# Reading a minibinder's interface with profilin

A tyrosine on the last helix of profilin, an actin-binding protein, bordered a patch of leucines at the site studied here. A 63-residue minibinder lay across this surface, with its first helix against two of profilin's helices and its second beside a loop.

Profilin sequence: MSHLQNLLLDTLLGTKHVDSAALIKLQERSLCVASPGFSMMPHDIRTLVNGFAKNPLQTRREGLYFKEKDYKCIRADDYSLYAKNENTGVVVVKTHLYLLVATYIEGMYPSVCVEATEKLGEYLRRKGN

Starting binder: NRRRLEREFRRQRRDFLEAAIRLFEAYGFDDEDPDEEEVRRHRGIAAEAQRPLYEAEDRLERA

Backbone model:
Amino acid sequence: MSHLQNLLLDTLLGTKHVDSAALIKLQERSLCVASPGFSMMPHDIRTLVNGFAKNPLQTRREGLYFKEKDYKCIRADDYSLYAKNENTGVVVVKTHLYLLVATYIEGMYPSVCVEATEKLGEYLRRKGN
Amino acid sequence: NRRRLEREFRRQRRDFLEAAIRLFEAYGFDDEDPDEEEVRRHRGIAAEAQRPLYEAEDRLERA
């Protein structure tokens, strides 16, 4: 557990374009690990998981109410969900067993956050995770 | 030359993320007992890749 938190810090936050990150266990709908200070209520976890259960067009229309903010959905498909509110954003990548979640804030490049999150998500999927 | 600096930033970003994947492998995502020597080695490699990434970003921001 603690080494997974350090892994998120060393990789995702190490880019300087990820403010917080987490892994969510899909089957259990529970937090596996998160960067320090990044917390989610059970309803926040359900919101992210349900974002992939819906028709992508419906997700784009409805947006995402996550951690007390309304995010506009920029992209939603079977494996990716990007949403933003002004200069902050949430990138979620779905694997077989997890959701990989990353956020960015003002001053960070969203494209770097997206690239890093997708690359780690792709690696997890290749490993069967 | 902003285009060159942007290409350099993207290159250093790619190199860092490849090092991050190898560090991920060394931790053994499902392994509770990773090889501490391999983790330390790959953490060092990732840290070495961070410096040129930060330097490339700094140059791009100054351009």
């Amino acid at each position: 557990m603690s080494h997974l938190q350090n892994l998120l810090l060393d990789t995702l936050l190490g880019t300087k374009h990820v403010d917080s990150a987490a892994l969510i266990k899909l089957q259990e709908r529970s937090l596996c690990v998160a960067s320090p200070g990044f917390s989610m209520m059970p309803h926040d976890i359900r919101t992210l998981v349900n974002g992939f259960a819906k028709n992508p067009l419906q997700t784009r229309r409805e947006g995402l109410y996550f951690k007390e903010k309304d995010y506009k959905c920029i992209r939603a498909d079977d494996y990716s969900l990007y949403a933003k509110n002004e200069n902050t954003g949430v990138v979620v990548v779905k694997t077989h067993l997890y959701l990989l979640v990353a956020t960015y804030i003002e001053g960070m490049y969203p494209s770097v956050c997206v690239e890093a999150t997708e690359k780690l998500g792709e690696y997890l999927r290749r490993k069967g995770n | 030359n902003r285009r060159r600096l942007e290409r350099e930033f993207r290159r250093q970003r790619r190199d860092f993320l490849e090092a991050a994947i190898r560090l991920f492998e060394a931790y053994g995502f499902d392994d509770e007992d990773p090889d501490e020597e391999e983790v330390r080695r790959h953490r060092g490699i990732a840290a070495e890749a961070q410096r040129p990434l930060y330097e490339a970003e700094d140059r791009l921001e100054r351009a």

All structures and binding changes were computed rather than measured, and reflect how a model judged each variant's predicted interface. Each variant was made from and compared with the baseline, the best design up to that point. All swaps were in the binder, and residues are the binder's unless assigned to profilin or the target.

## The polar contacts of the second helix

Swapping R to V at position 43 and L to I at position 53 probably made a far worse binder. R43 had formed a salt bridge with profilin's D10, while L53 only grazed target T15. The model could not place this variant reliably. Valine cannot pair with an acid, which suggested a cause, although the two swaps were not separated.

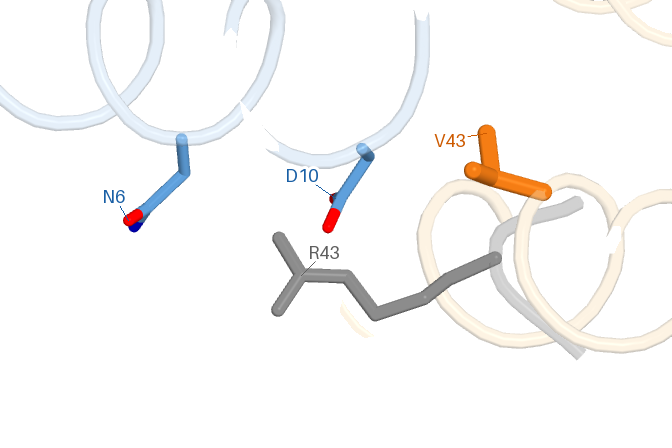
R to V at position 43, overlaid on the baseline pose, with the old side chain gray, the new one orange and target N6 and D10 blue. Dashes in these pictures mark polar contacts in a single prediction; the text follows the consensus of the predictions, so the two can differ.

E to M at position 57 was predicted to weaken affinity sharply. E57 had hydrogen-bonded to profilin's H17, and no dependable pose emerged without it. Methionine has similar reach but is a poor hydrogen-bond acceptor, so this spot seemed to need a polar partner.

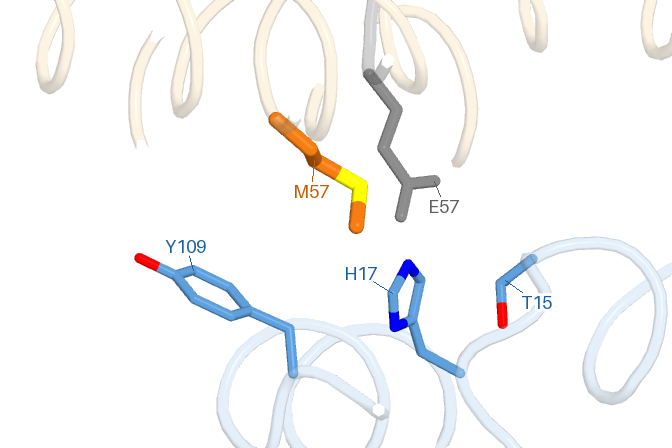
E to M at position 57, with target T15, H17 and Y109.

## Along the first helix

With A to V at position 20 and L to A at position 53, predicted affinity stayed about level, and the baseline stood. V20 rested on profilin's T11 as alanine had, while A53 made no lasting contact. L23 and F24 gained packing on target T11, and Y27 a backbone hydrogen bond to target H3. However, L17 left target K119, and F24 left target Y123 and L124, so gains and losses may have cancelled.

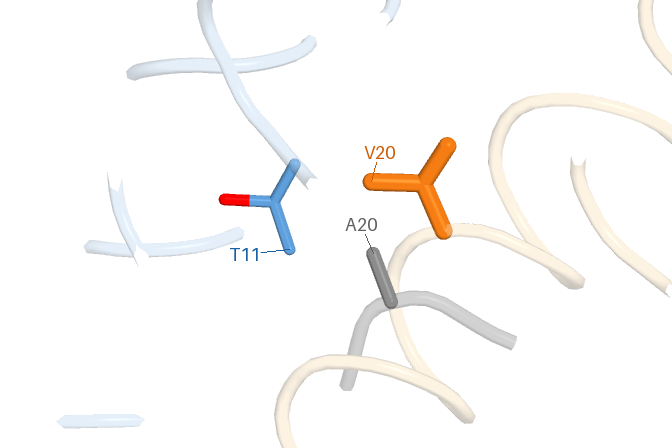
A to V at position 20, with target T11.

The swap of E to I at position 25 probably gave a worse binder. E25 had lain against profilin's Y123, and the variant's placement was uncertain. A hydrophobic residue might seem a natural neighbour for an aromatic ring, and the contacts did not explain the loss.

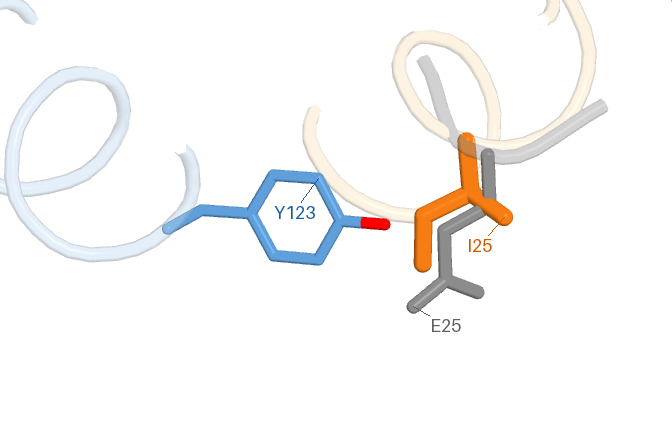
E to I at position 25, with target Y123.

Together, F to L at position 9 and E to N at position 18 lowered the modelled affinity. F9 had packed against profilin's Y109 and V112, and E18 had formed a salt bridge with target K119. The new contacts were unresolved, but either a smaller packing surface or the missing charge could have been responsible.

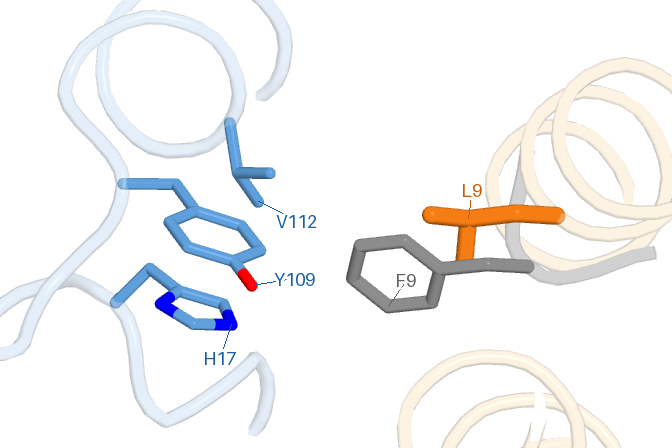
F to L at position 9, with target H17, Y109 and V112.

After F to R at position 9 and E to M at position 18, expected affinity fell below the baseline's. The same ring and salt bridge were removed, and again no clear pose resulted. Arginine brought a charge to a largely nonpolar contact, a plausible mismatch whose own cost was not isolated.

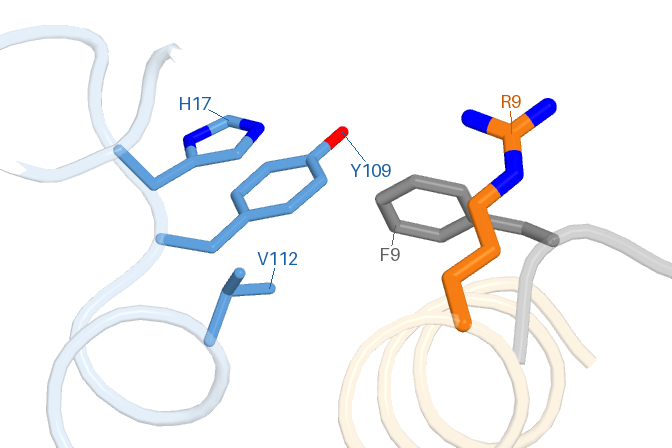
F to R at position 9, overlaid on the baseline pose, with target H17, Y109 and V112.

E to D at position 18 was probably a neutral change, and was not carried forward. Aspartate kept the salt bridge to profilin's K119 despite being one carbon shorter. Lysine's flexible side chain presumably accommodated the difference.

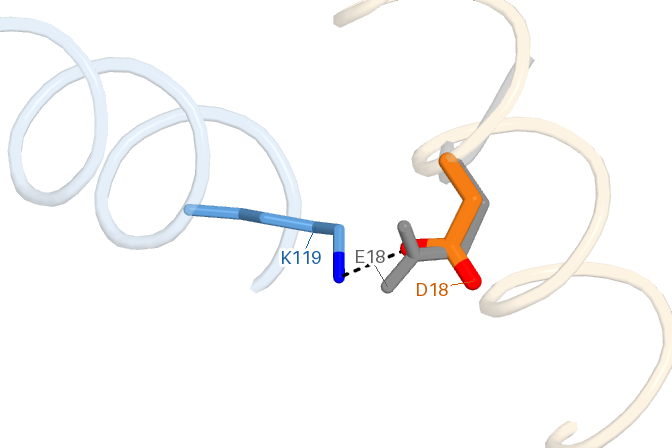
E to D at position 18, with target K119.

## The aromatic side chains and their neighbours

Swapping F to I at position 24 and E to R at position 25 weakened predicted affinity. F24 had nestled among profilin's L7, L120, Y123 and L124, with E25 against the same tyrosine. The variant had no trustworthy pose. Isoleucine may have filled this broad patch less well, though the charge reversal could also have mattered.

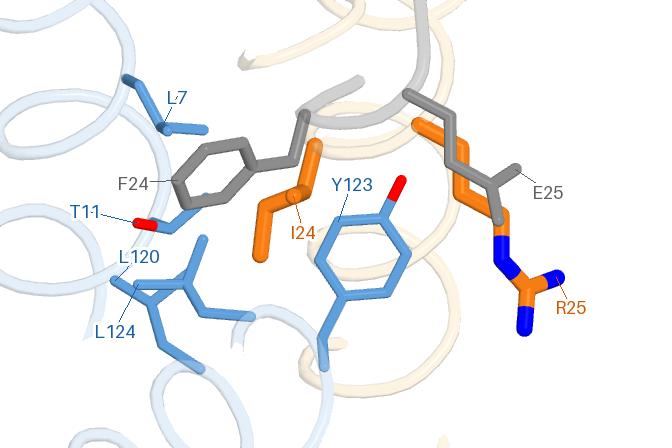
F to I at position 24 and E to R at position 25, with target L7, T11, L120, Y123 and L124.

With I to E at position 21 and Y to F at position 54, computed affinity diminished. I21 had packed against profilin's L120 and Y123, while Y54 hydrogen-bonded to the backbone of target G14 and leaned on target K16. The new arrangement was uncertain, but charging a hydrophobic contact and removing a hydroxyl were both plausible costs.

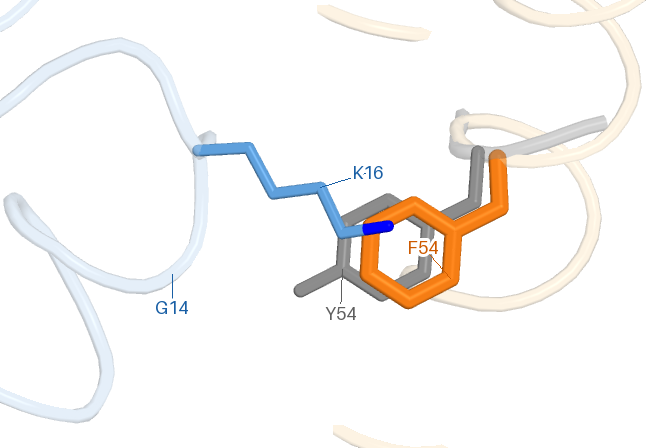
Y to F at position 54, overlaid on the baseline pose, with target G14 and K16.

Y to F at position 27 with F to Y at position 29 probably made a far better binder, and this became the baseline. F27 kept the packing on profilin's H3 and L7. In the binder's loop, F29 had touched target L4, L23, Y98, L124 and N129, whereas Y29 lay against target K127.

F24 gained target L4, L8 and T11 while losing target L124, and F16 and L17 lost their packing on target T15 and E115, respectively. Relocating a hydroxyl may have let F24 settle more fully against profilin's first helix, but neither swap could be credited alone.

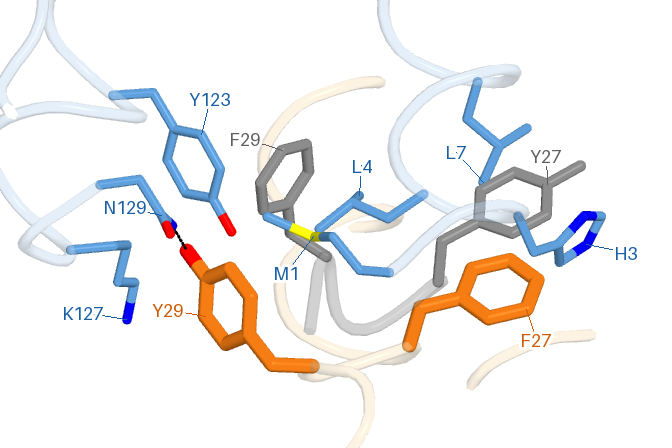
Y to F at position 27 and F to Y at position 29, with target M1, H3, L4, L7, Y123, K127 and N129.

R to K at position 43 left predicted affinity much as it was, and the baseline stayed. By now R43 no longer bridged to profilin's D10 and merely brushed target L7. K43 made no consistent contact, so there was apparently little to lose in this pose.

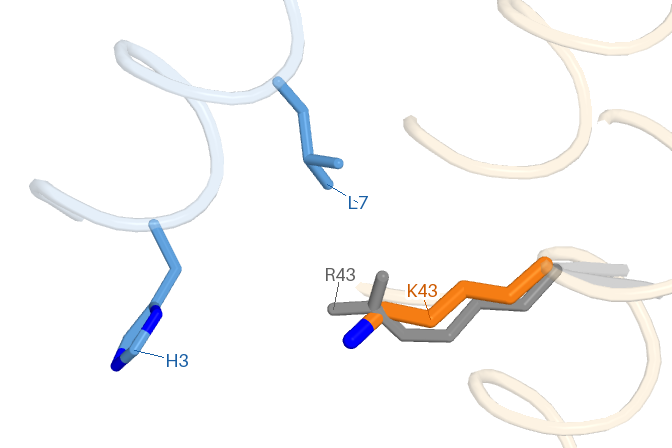
R to K at position 43, with target H3 and L7.

After F to M at position 24 and Y to N at position 54, modelled affinity dropped far below the baseline's. F24 had contacted profilin's L4, L7, L8, T11, L120 and Y123, while Y54 held target G14 and K16. The model found no convincing placement. Flexible methionine may have replaced a flat ring poorly, and asparagine may have been too short to reach the loop.

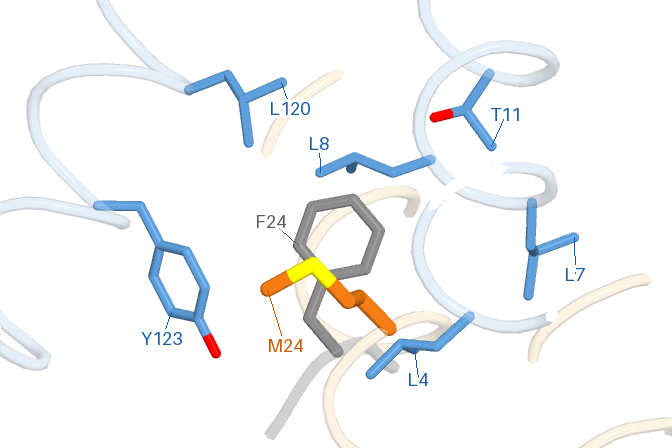
F to M at position 24, with target L4, L7, L8, T11, L120 and Y123.

E to Q at position 25 with F to T at position 27 probably produced a much worse binder. E25 had only skimmed profilin's Y123 and K127, whereas F27 covered target H3 and L7. With no reliable pose, the cause stayed open: polar threonine may have suited the leucine badly, or the charge at position 25 may have mattered.

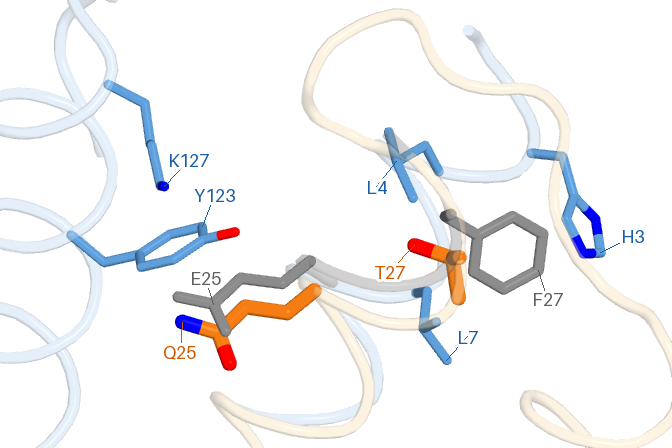
E to Q at position 25 and F to T at position 27, with target H3, L4, L7, Y123 and K127.

## Around profilin's T15 and V112

L to M at position 53 improved predicted affinity and was carried into the baseline. Both side chains made only glancing contact with profilin's G14 and T15. Unbranched methionine might have fitted this edge more easily, but the contacts did not explain the gain.

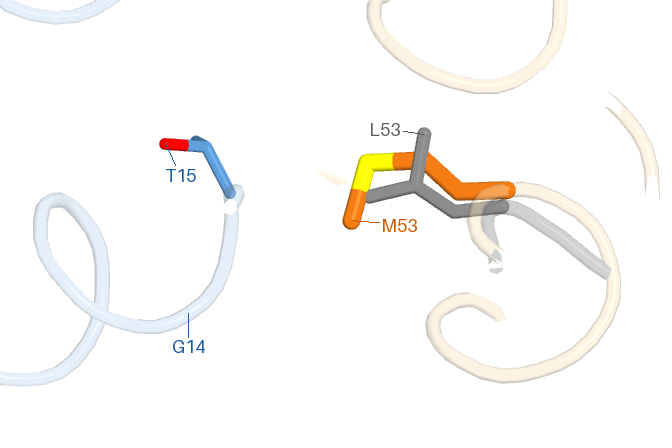
L to M at position 53, with target G14 and T15.

With R to V at position 13 and F to V at position 27, expected affinity rose, giving a new baseline. V13 still met profilin's V112 but gave up the salt bridge to target E115. V27 kept target L7 and released target H3.

Meanwhile, R10 gained packing on profilin's S111 and hydrogen bonds to its side chain and backbone, and E57 lost its packing on target H17. Shortening residue 13 may have made room for R10 one helical turn away, although neither swap was tested alone.

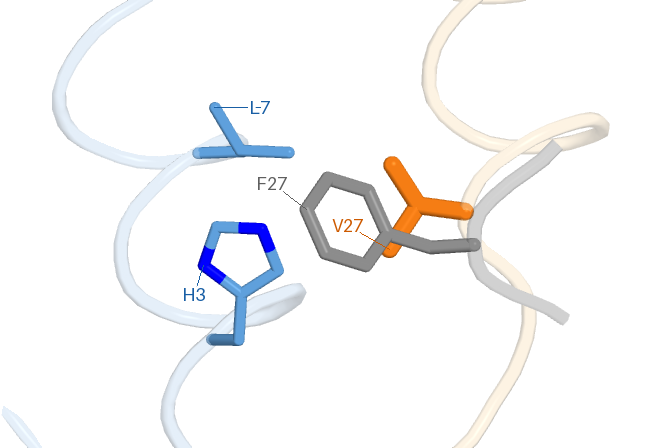
F to V at position 27, with target H3 and L7.

Swapping D to M at position 30 and M to H at position 53 probably gave a far worse binder. D30 had grazed profilin's S2, and M30 found no stable partner. H53 kept the packing that M53 now made on target T15 and added a hydrogen bond to its backbone, while F16 gained target G14.

However, R10 lost its bond to the backbone of target S111, L17 its packing on target E115, and E61 its hydrogen bond to target Y109. These scattered losses apparently outweighed the local gains.

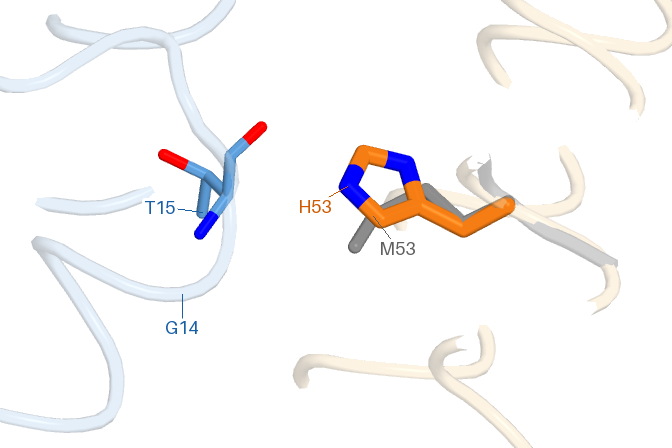
M to H at position 53, with target G14 and T15.

L to Q at position 17 and M to Y at position 53 together cut predicted affinity steeply. L17 had lain against profilin's E115, A116 and K119, and M53 against target T15. The variant could not be positioned with confidence. Even charged residues offer nonpolar stems for packing, which glutamine may have matched poorly, and tyrosine may have crowded the neighbouring edge.

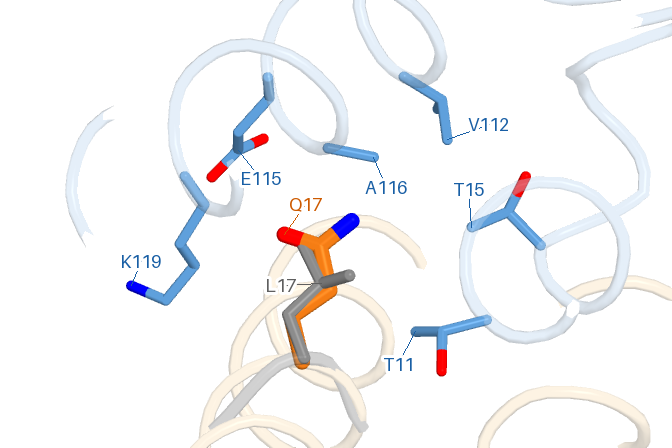
L to Q at position 17, with target T11, T15, V112, E115, A116 and K119.

With R to Y at position 10 and L to F at position 23, computed affinity was roughly retained, and neither swap was kept. Y10 preserved a hydrogen bond to profilin's S111 and packing on target S111 and V112, but lacked arginine's backbone bond and its salt bridge to target E115. F23 met target L7 as leucine had. Y29 gained target M1, perhaps offsetting the losses.

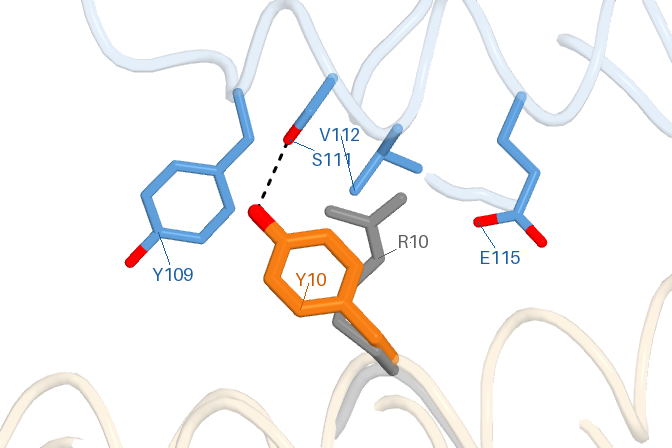
R to Y at position 10, with target Y109, S111, V112 and E115.

## The interface as a whole

The best design combined R to V at position 13, Y to V at position 27 (by way of F), F to Y at position 29 and L to M at position 53. It was predicted to bind far better than the start, with a confidently modelled interface.

Final binder: NRRRLEREFRRQVRDFLEAAIRLFEAVGYDDEDPDEEEVRRHRGIAAEAQRPMYEAEDRLERA

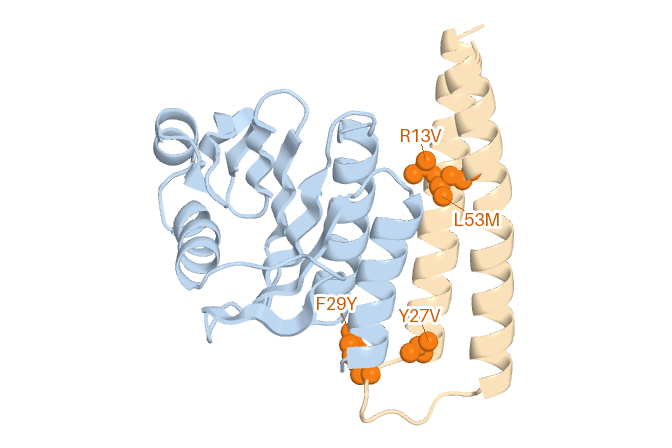
The final complex, with profilin pale blue, the binder pale orange and side chains that differ from the start as orange spheres.

The predictions favored a hydrophobic face on the first helix, with F24 spanning profilin's leucine patch and Y123, flanked by F16, L17, A20 and I21. At one end, F9 and V13 covered target V112. At the other, nonpolar F or V at position 27 met target L7, and Y29 ended up against target L4 and hydrogen-bonded to target N129.

Around this face, they favored well-matched polar partners: R or Y at position 10 for target S111, an acid at position 18 for target K119, Y54 for the backbone of target G14, and E57 for target H17. Methionine was preferred at position 53, while L60 and E61 contacted target Y109 but were never varied.

The clearest swaps to avoid were the hydrophobic replacements tried for E25 and E57, each unfavorable alone. On the weaker evidence of paired swaps, the predictions also disfavored removing the rings at positions 9 and 24, replacing Y54, putting a ring at position 53, or bringing polar side chains into the packing of L17, I21 and V27.